# Substitutions in a nanobody designed against a Sulfobacillus HIT family protein

Target, a HIT family protein from Sulfobacillus: MGSVFSQIVNGELPSFRIQENERFLAFLDIRPVRPGHTLIVPKEEVDHFFDLDEELLQEILIFAKPVSQALKKVTGCERVAAVVAGFDVPHAHLHLIPAFSMSDLDLRQGNSTNPDALRDMAGKIRQAL

Starting nanobody, numbered sequentially along the chain: QVQLAESGGGLVQPGGSLRLSCSASGGILDILRVGWYRQAPGKQRELVASIGMIGDASTNYADSVKGRFTISRDNVEKRVYLEMNNLKPEDTAVYYCNALKWKGEYWGQGTQVTVSS

All structures and binding effects described here were computed, and none was measured.

Trial 1. In the computational screen, L32P/G52N was predicted to weaken binding relative to the starting nanobody. The substitutions put a rigid proline in CDR1 and a polar side chain in CDR2. Neither sequence could be placed reliably on the target, so contacts offered no explanation, and the starting nanobody remained the parent sequence.

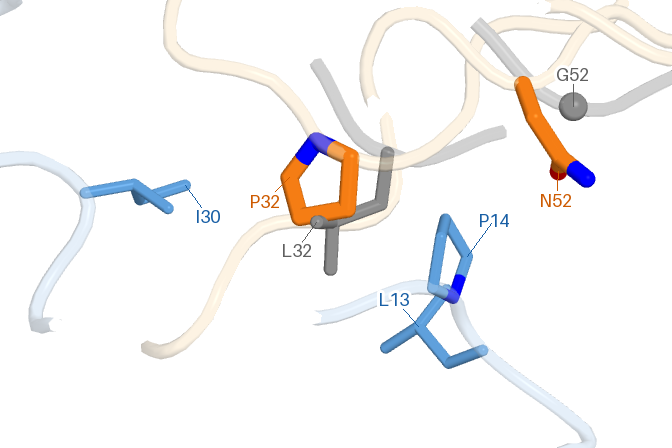
Close-up of L32P/G52N with target L13, P14 and I30, showing old side chains in gray, new ones in orange and target residues in blue. Each close-up shows one of several predicted models, with close polar atoms joined by dashes; the text follows the consensus of the predictions, so the two can differ.

Trial 2. Compared with the parent sequence, L32P/V34M was predicted to bind worse. Both substitutions lay in CDR1, and the binding geometry again remained uncertain. Their shared L32P suggested a common cause for the first two losses, but neither trial isolated it. The pair was discarded.

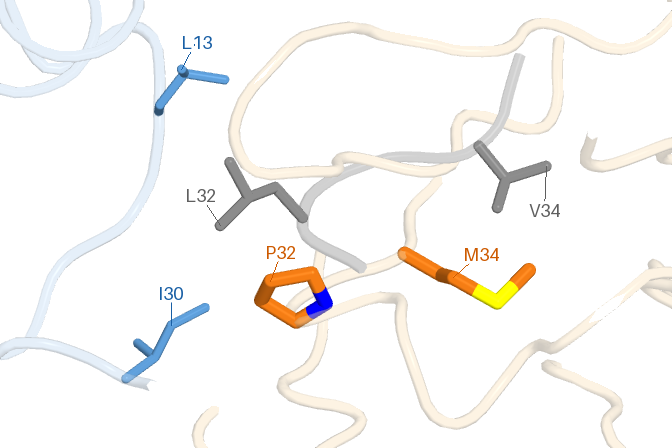
Close-up of L32P/V34M with target L13 and I30.

Trial 3. There was reason to expect that G52N/S58K would make binding much stronger. The nanobody now took up a well-defined position, with CDR2 residue N52 resting against target P14 and K58 only grazing target G11. Asparagine may have supplied a small packing surface and restrained a loop that glycine left flexible, although the two substitutions could not be credited separately. This variant became the parent sequence.

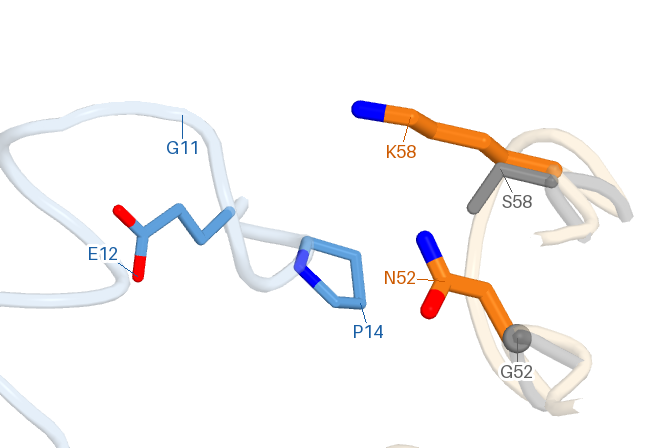
Close-up of G52N/S58K with target G11, E12 and P14.

Trial 4. With L32P alone in place, predicted binding was much weaker than for the parent sequence. In CDR1, L32 had lain against the hydrophobic target residues L13 and I30, whereas the variant had no dependable binding mode. Proline is shorter and restricts the backbone, so it could have both removed packing and distorted the loop. L32 was kept.

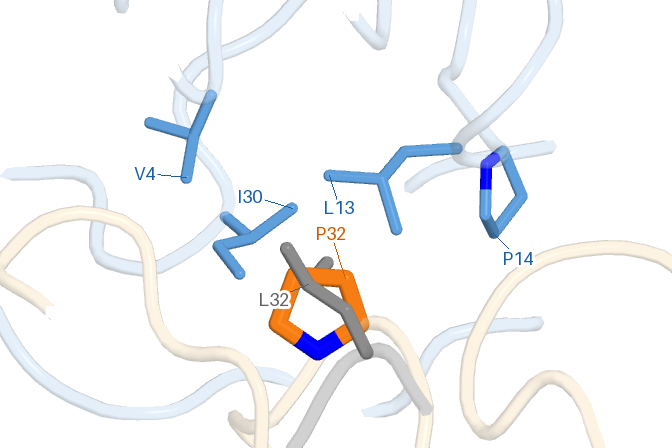
Close-up of L32P with target V4, L13, P14 and I30.

Trial 5. The screen predicted that L29D/R33D would greatly weaken binding. In the parent sequence, these CDR1 residues made packing contacts, L29 with target S112 and T113 and R33 with target L13. The variant could not be positioned with confidence. Short, charged aspartates were probably poor replacements for the nonpolar portions of leucine and arginine, and the pair was dropped.

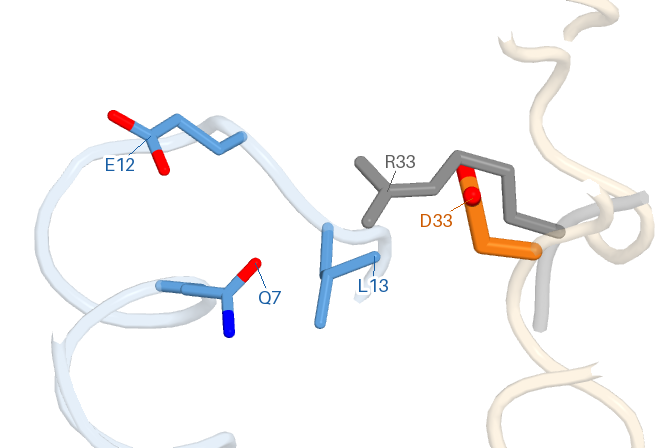
Close-up of R33D with target Q7, E12 and L13.

Trial 6. Relative to the parent sequence, N52G/K101R was predicted to bind far worse. No reliable complex emerged. Returning to glycine removed the side chain that had met target P14, while arginine preserved the positive charge that CDR3 residue K101 had held close to the likewise positive target R31. Either substitution could have contributed, and neither was kept.

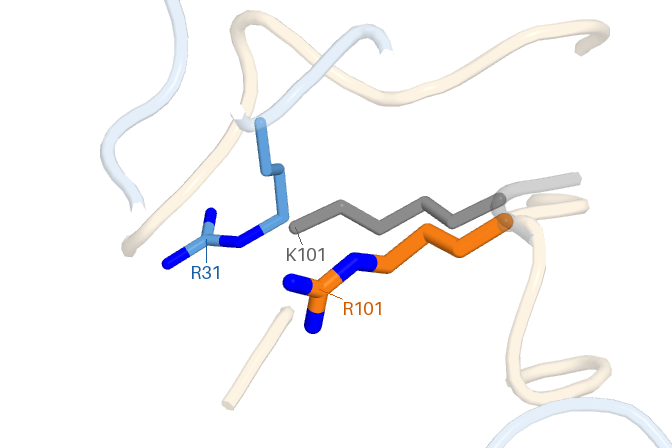
Close-up of K101R with target R31.

Trial 7. L32Y was expected to make binding much weaker. The contacts of L32 with target L13 and I30 gave way to an uncertain binding geometry. Since both a larger aromatic residue and proline were unfavorable here, the site appeared to suit the size and shape of leucine, which was retained.

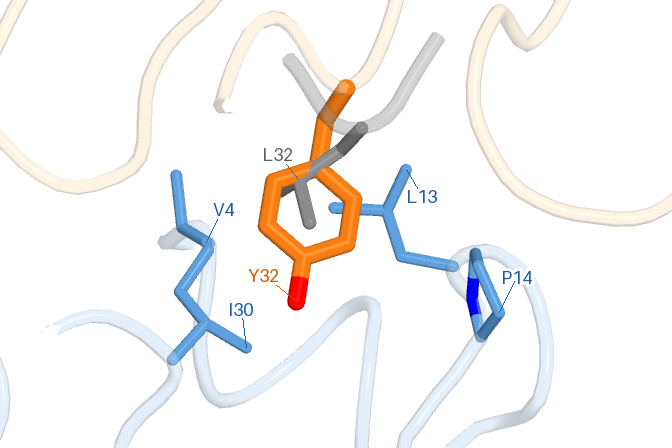
Close-up of L32Y with target V4, L13, P14 and I30.

Trial 8. With N52G/W102I in place, modelled binding fell far below that of the parent sequence. W102 in CDR3 had covered a broad, largely hydrophobic patch formed by target V4, F5, I8, F27, D29, I30 and L39, of which isoleucine reached only V4 and F5. Position 52 also lost its contact with target P14. The smaller side chains probably left both sites underfilled, and the pair was rejected.

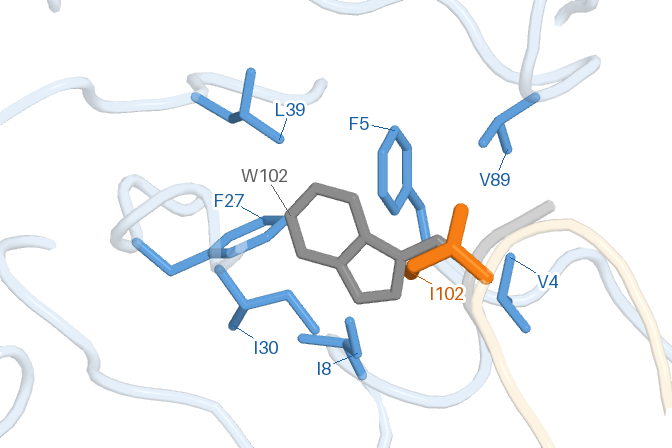
Close-up of W102I with target V4, F5, I8, F27, I30, L39 and V89.

Trial 9. In the screen, R33A/W102I was predicted to weaken binding sharply. Alanine only brushed target L13, against which R33 had packed, and I102 met just F5 and I30 of the target patch. Isoleucine again appeared too small to replace the tryptophan ring, although its effect could not be separated from that of R33A. The parent sequence was unchanged.

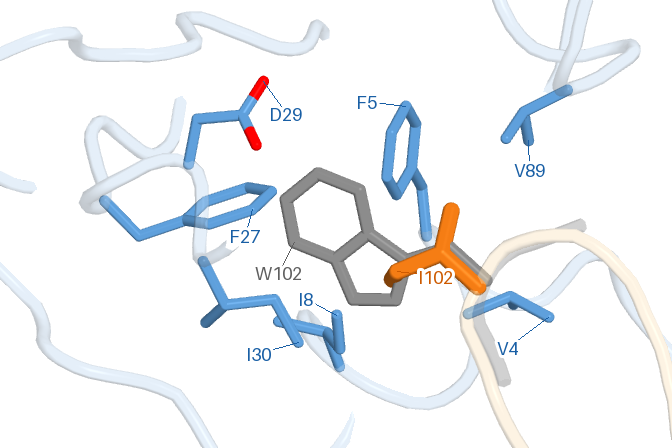
Close-up of W102I with target V4, F5, I8, F27, D29, I30 and V89.

Trial 10. Against the parent sequence, N52Y/I54W was predicted to bind much worse. N52 had contacted target P14, and I54 had rested on target F16 and P115, but the variant found no trustworthy placement. Two bulky rings may have crowded a part of CDR2 that already lay close to the target. Neither was carried forward.

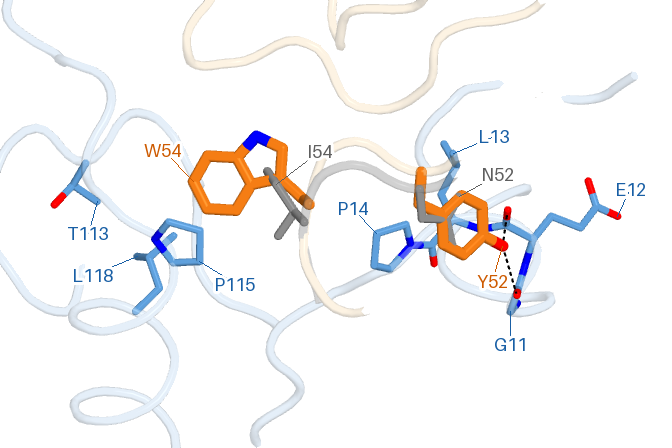
Close-up of N52Y/I54W with target G11, E12, L13, P14, T113, P115 and L118.

Trial 11. There were grounds to expect much weaker binding from L29S/D30R. Binder D30 had formed a salt bridge with target R31 and packed against target I30, R31 and S112, while L29 had lain against target S112 and T113. The variant lacked a reliable binding mode. Reversing the charge beside R31 plausibly turned attraction into repulsion, and serine offered less packing surface than leucine. Both substitutions were discarded.

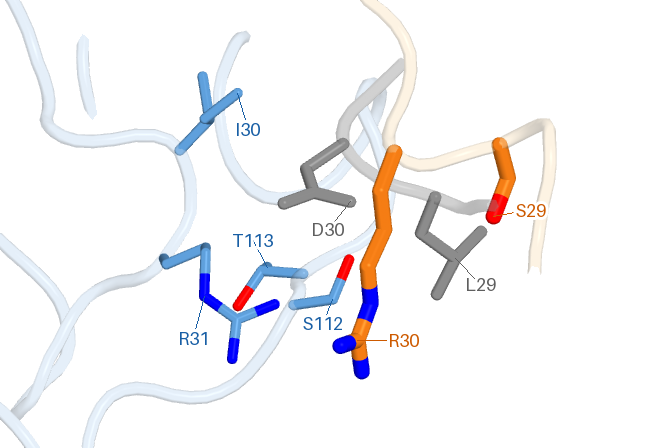
Close-up of L29S/D30R with target I30, R31, S112 and T113.

Trial 12. With R33Y/W102P in place, predicted binding was far weaker than for the parent sequence. The pair replaced both the arginine on target L13 and the tryptophan on the hydrophobic patch, and the complex was no longer well defined. Proline was unlikely to fill that patch and may have bent CDR3, while the role of tyrosine remained unresolved. The pair was not retained.

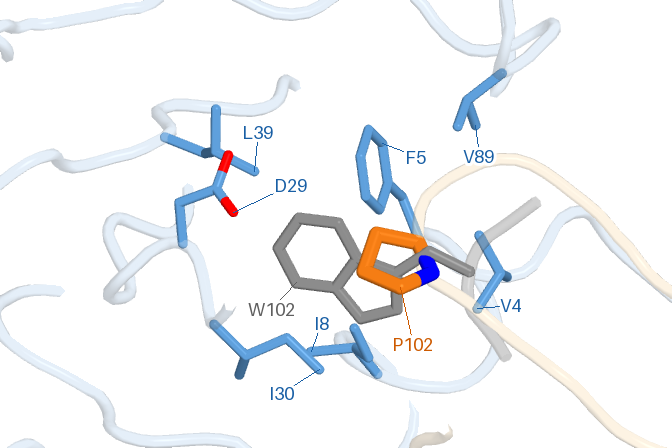
Close-up of W102P with target V4, F5, I8, D29, I30, L39 and V89.

Trial 13. The screen predicted that L100I would strengthen binding. This CDR3 position packed against target L13 both before and after. Elsewhere, binder L32 gained a contact with target P14, and binder D30 lost its packing against target R31 but kept the salt bridge. Isoleucine branches closer to the backbone and may have adjusted the fit around L13, though the contacts did not clearly explain the gain. L100I joined the parent sequence.

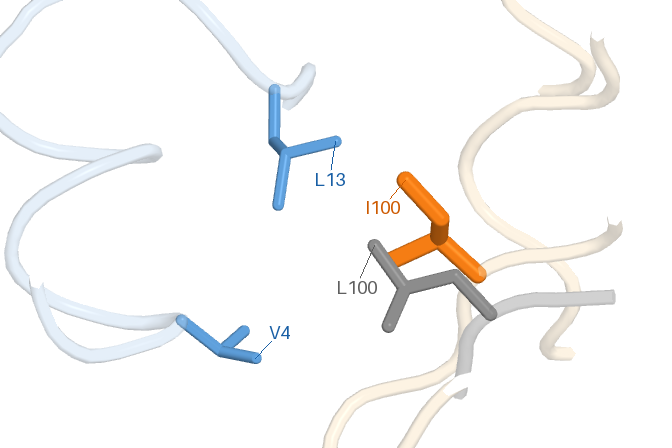
Close-up of L100I with target V4 and L13.

Trial 14. Compared with the updated parent sequence, G55A/A57D was predicted to bind better. In CDR2, G55 had only skimmed target F16, whereas A55 packed against both S15 and F16. Position 57 made no consistent target contact as either residue. Binder R33 also gained a hydrogen bond to the backbone of target E12, while W102 lost contact with target I8. The added methyl group at position 55 plausibly filled a small gap, but an indirect or electrostatic effect of D57 could not be excluded. Both were carried forward.

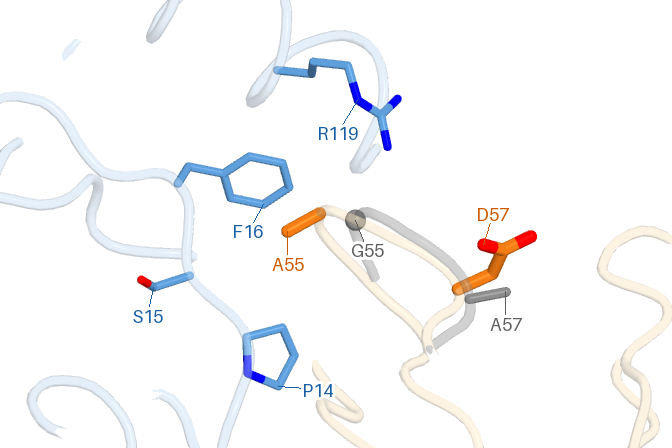
Close-up of G55A/A57D with target P14, S15, F16 and R119.

Trial 15. W102K was expected to make binding weaker. Lysine formed salt bridges with target D29 and D88 and packed against target F5 and V89, but gave up the tryptophan's contacts with V4, F27, I30 and L39. Binder K103 lost its own salt bridge to D88, and binder L32 shifted from target L13 and P14 to I30. The new charge pairs apparently offset only part of the lost packing, so W102 was kept.

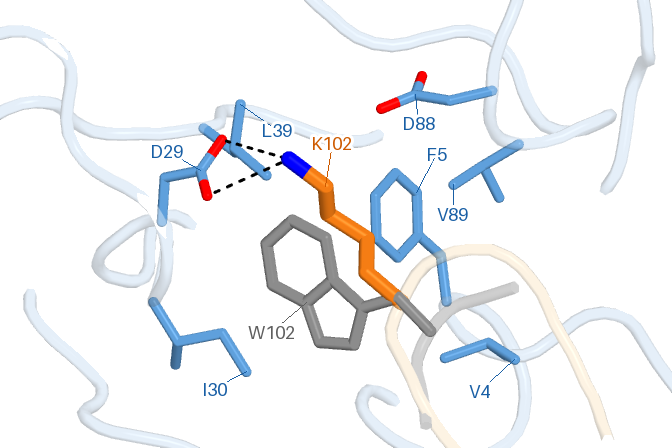
Close-up of W102K with target V4, F5, D29, I30, L39, D88 and V89.

Trial 16. With R33I in place, computed binding was much weaker than for the parent sequence. Isoleucine still packed against target L13, but its side chain could not replace arginine's hydrogen bond to the backbone of target E12. Hydrophobic contact alone therefore seemed insufficient, consistent with the predicted losses in every pair that had replaced R33. Arginine was retained.

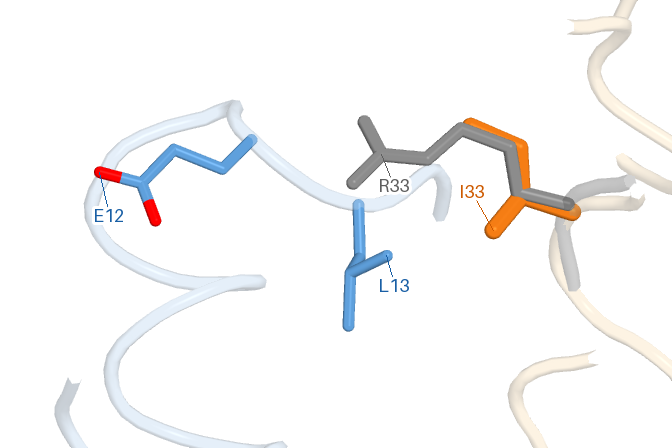
Close-up of R33I with target E12 and L13.

The best design came from trial 14 and carried G52N/G55A/A57D/S58K/L100I. It had a confidently modelled interface and was predicted to bind far better than the starting nanobody.

Final sequence: QVQLAESGGGLVQPGGSLRLSCSASGGILDILRVGWYRQAPGKQRELVASINMIADDKTNYADSVKGRFTISRDNVEKRVYLEMNNLKPEDTAVYYCNAIKWKGEYWGQGTQVTVSS

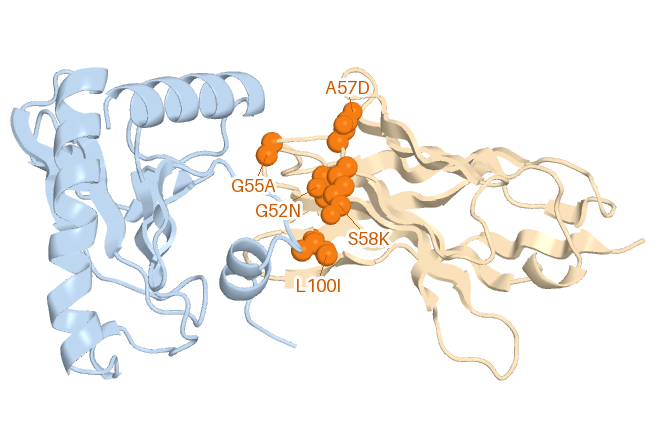
The whole final complex, with the target in pale blue, the nanobody in pale orange and side chains differing from the start as orange spheres.

The predictions favored a large aromatic side chain at binder position 102, where tryptophan covered target V4, F5, F27, D29, I30 and L39. Around target L13 and P14, they favored aliphatic L32 and I100, together with R33, which combined packing with a hydrogen bond to the target E12 backbone. In CDR2, the preferred design placed small or medium side chains, N52, I54 and A55, along target P14, S15, F16 and P115. Binder L29 rested on target S112 and T113, and two salt bridges completed the interface, from binder D30 to target R31 and from binder K103 to target D88.

Single substitutions argued against proline or tyrosine at binder position 32, isoleucine at 33 and lysine at 102. Less directly, paired substitutions argued against glycine at 52, bulky rings at 52 and 54, small polar residues at 29, a positive charge at 30 and smaller nonpolar residues at 102. Overall, the predictions favored keeping the tryptophan anchor and the polar contacts while making modest changes in size and shape around them.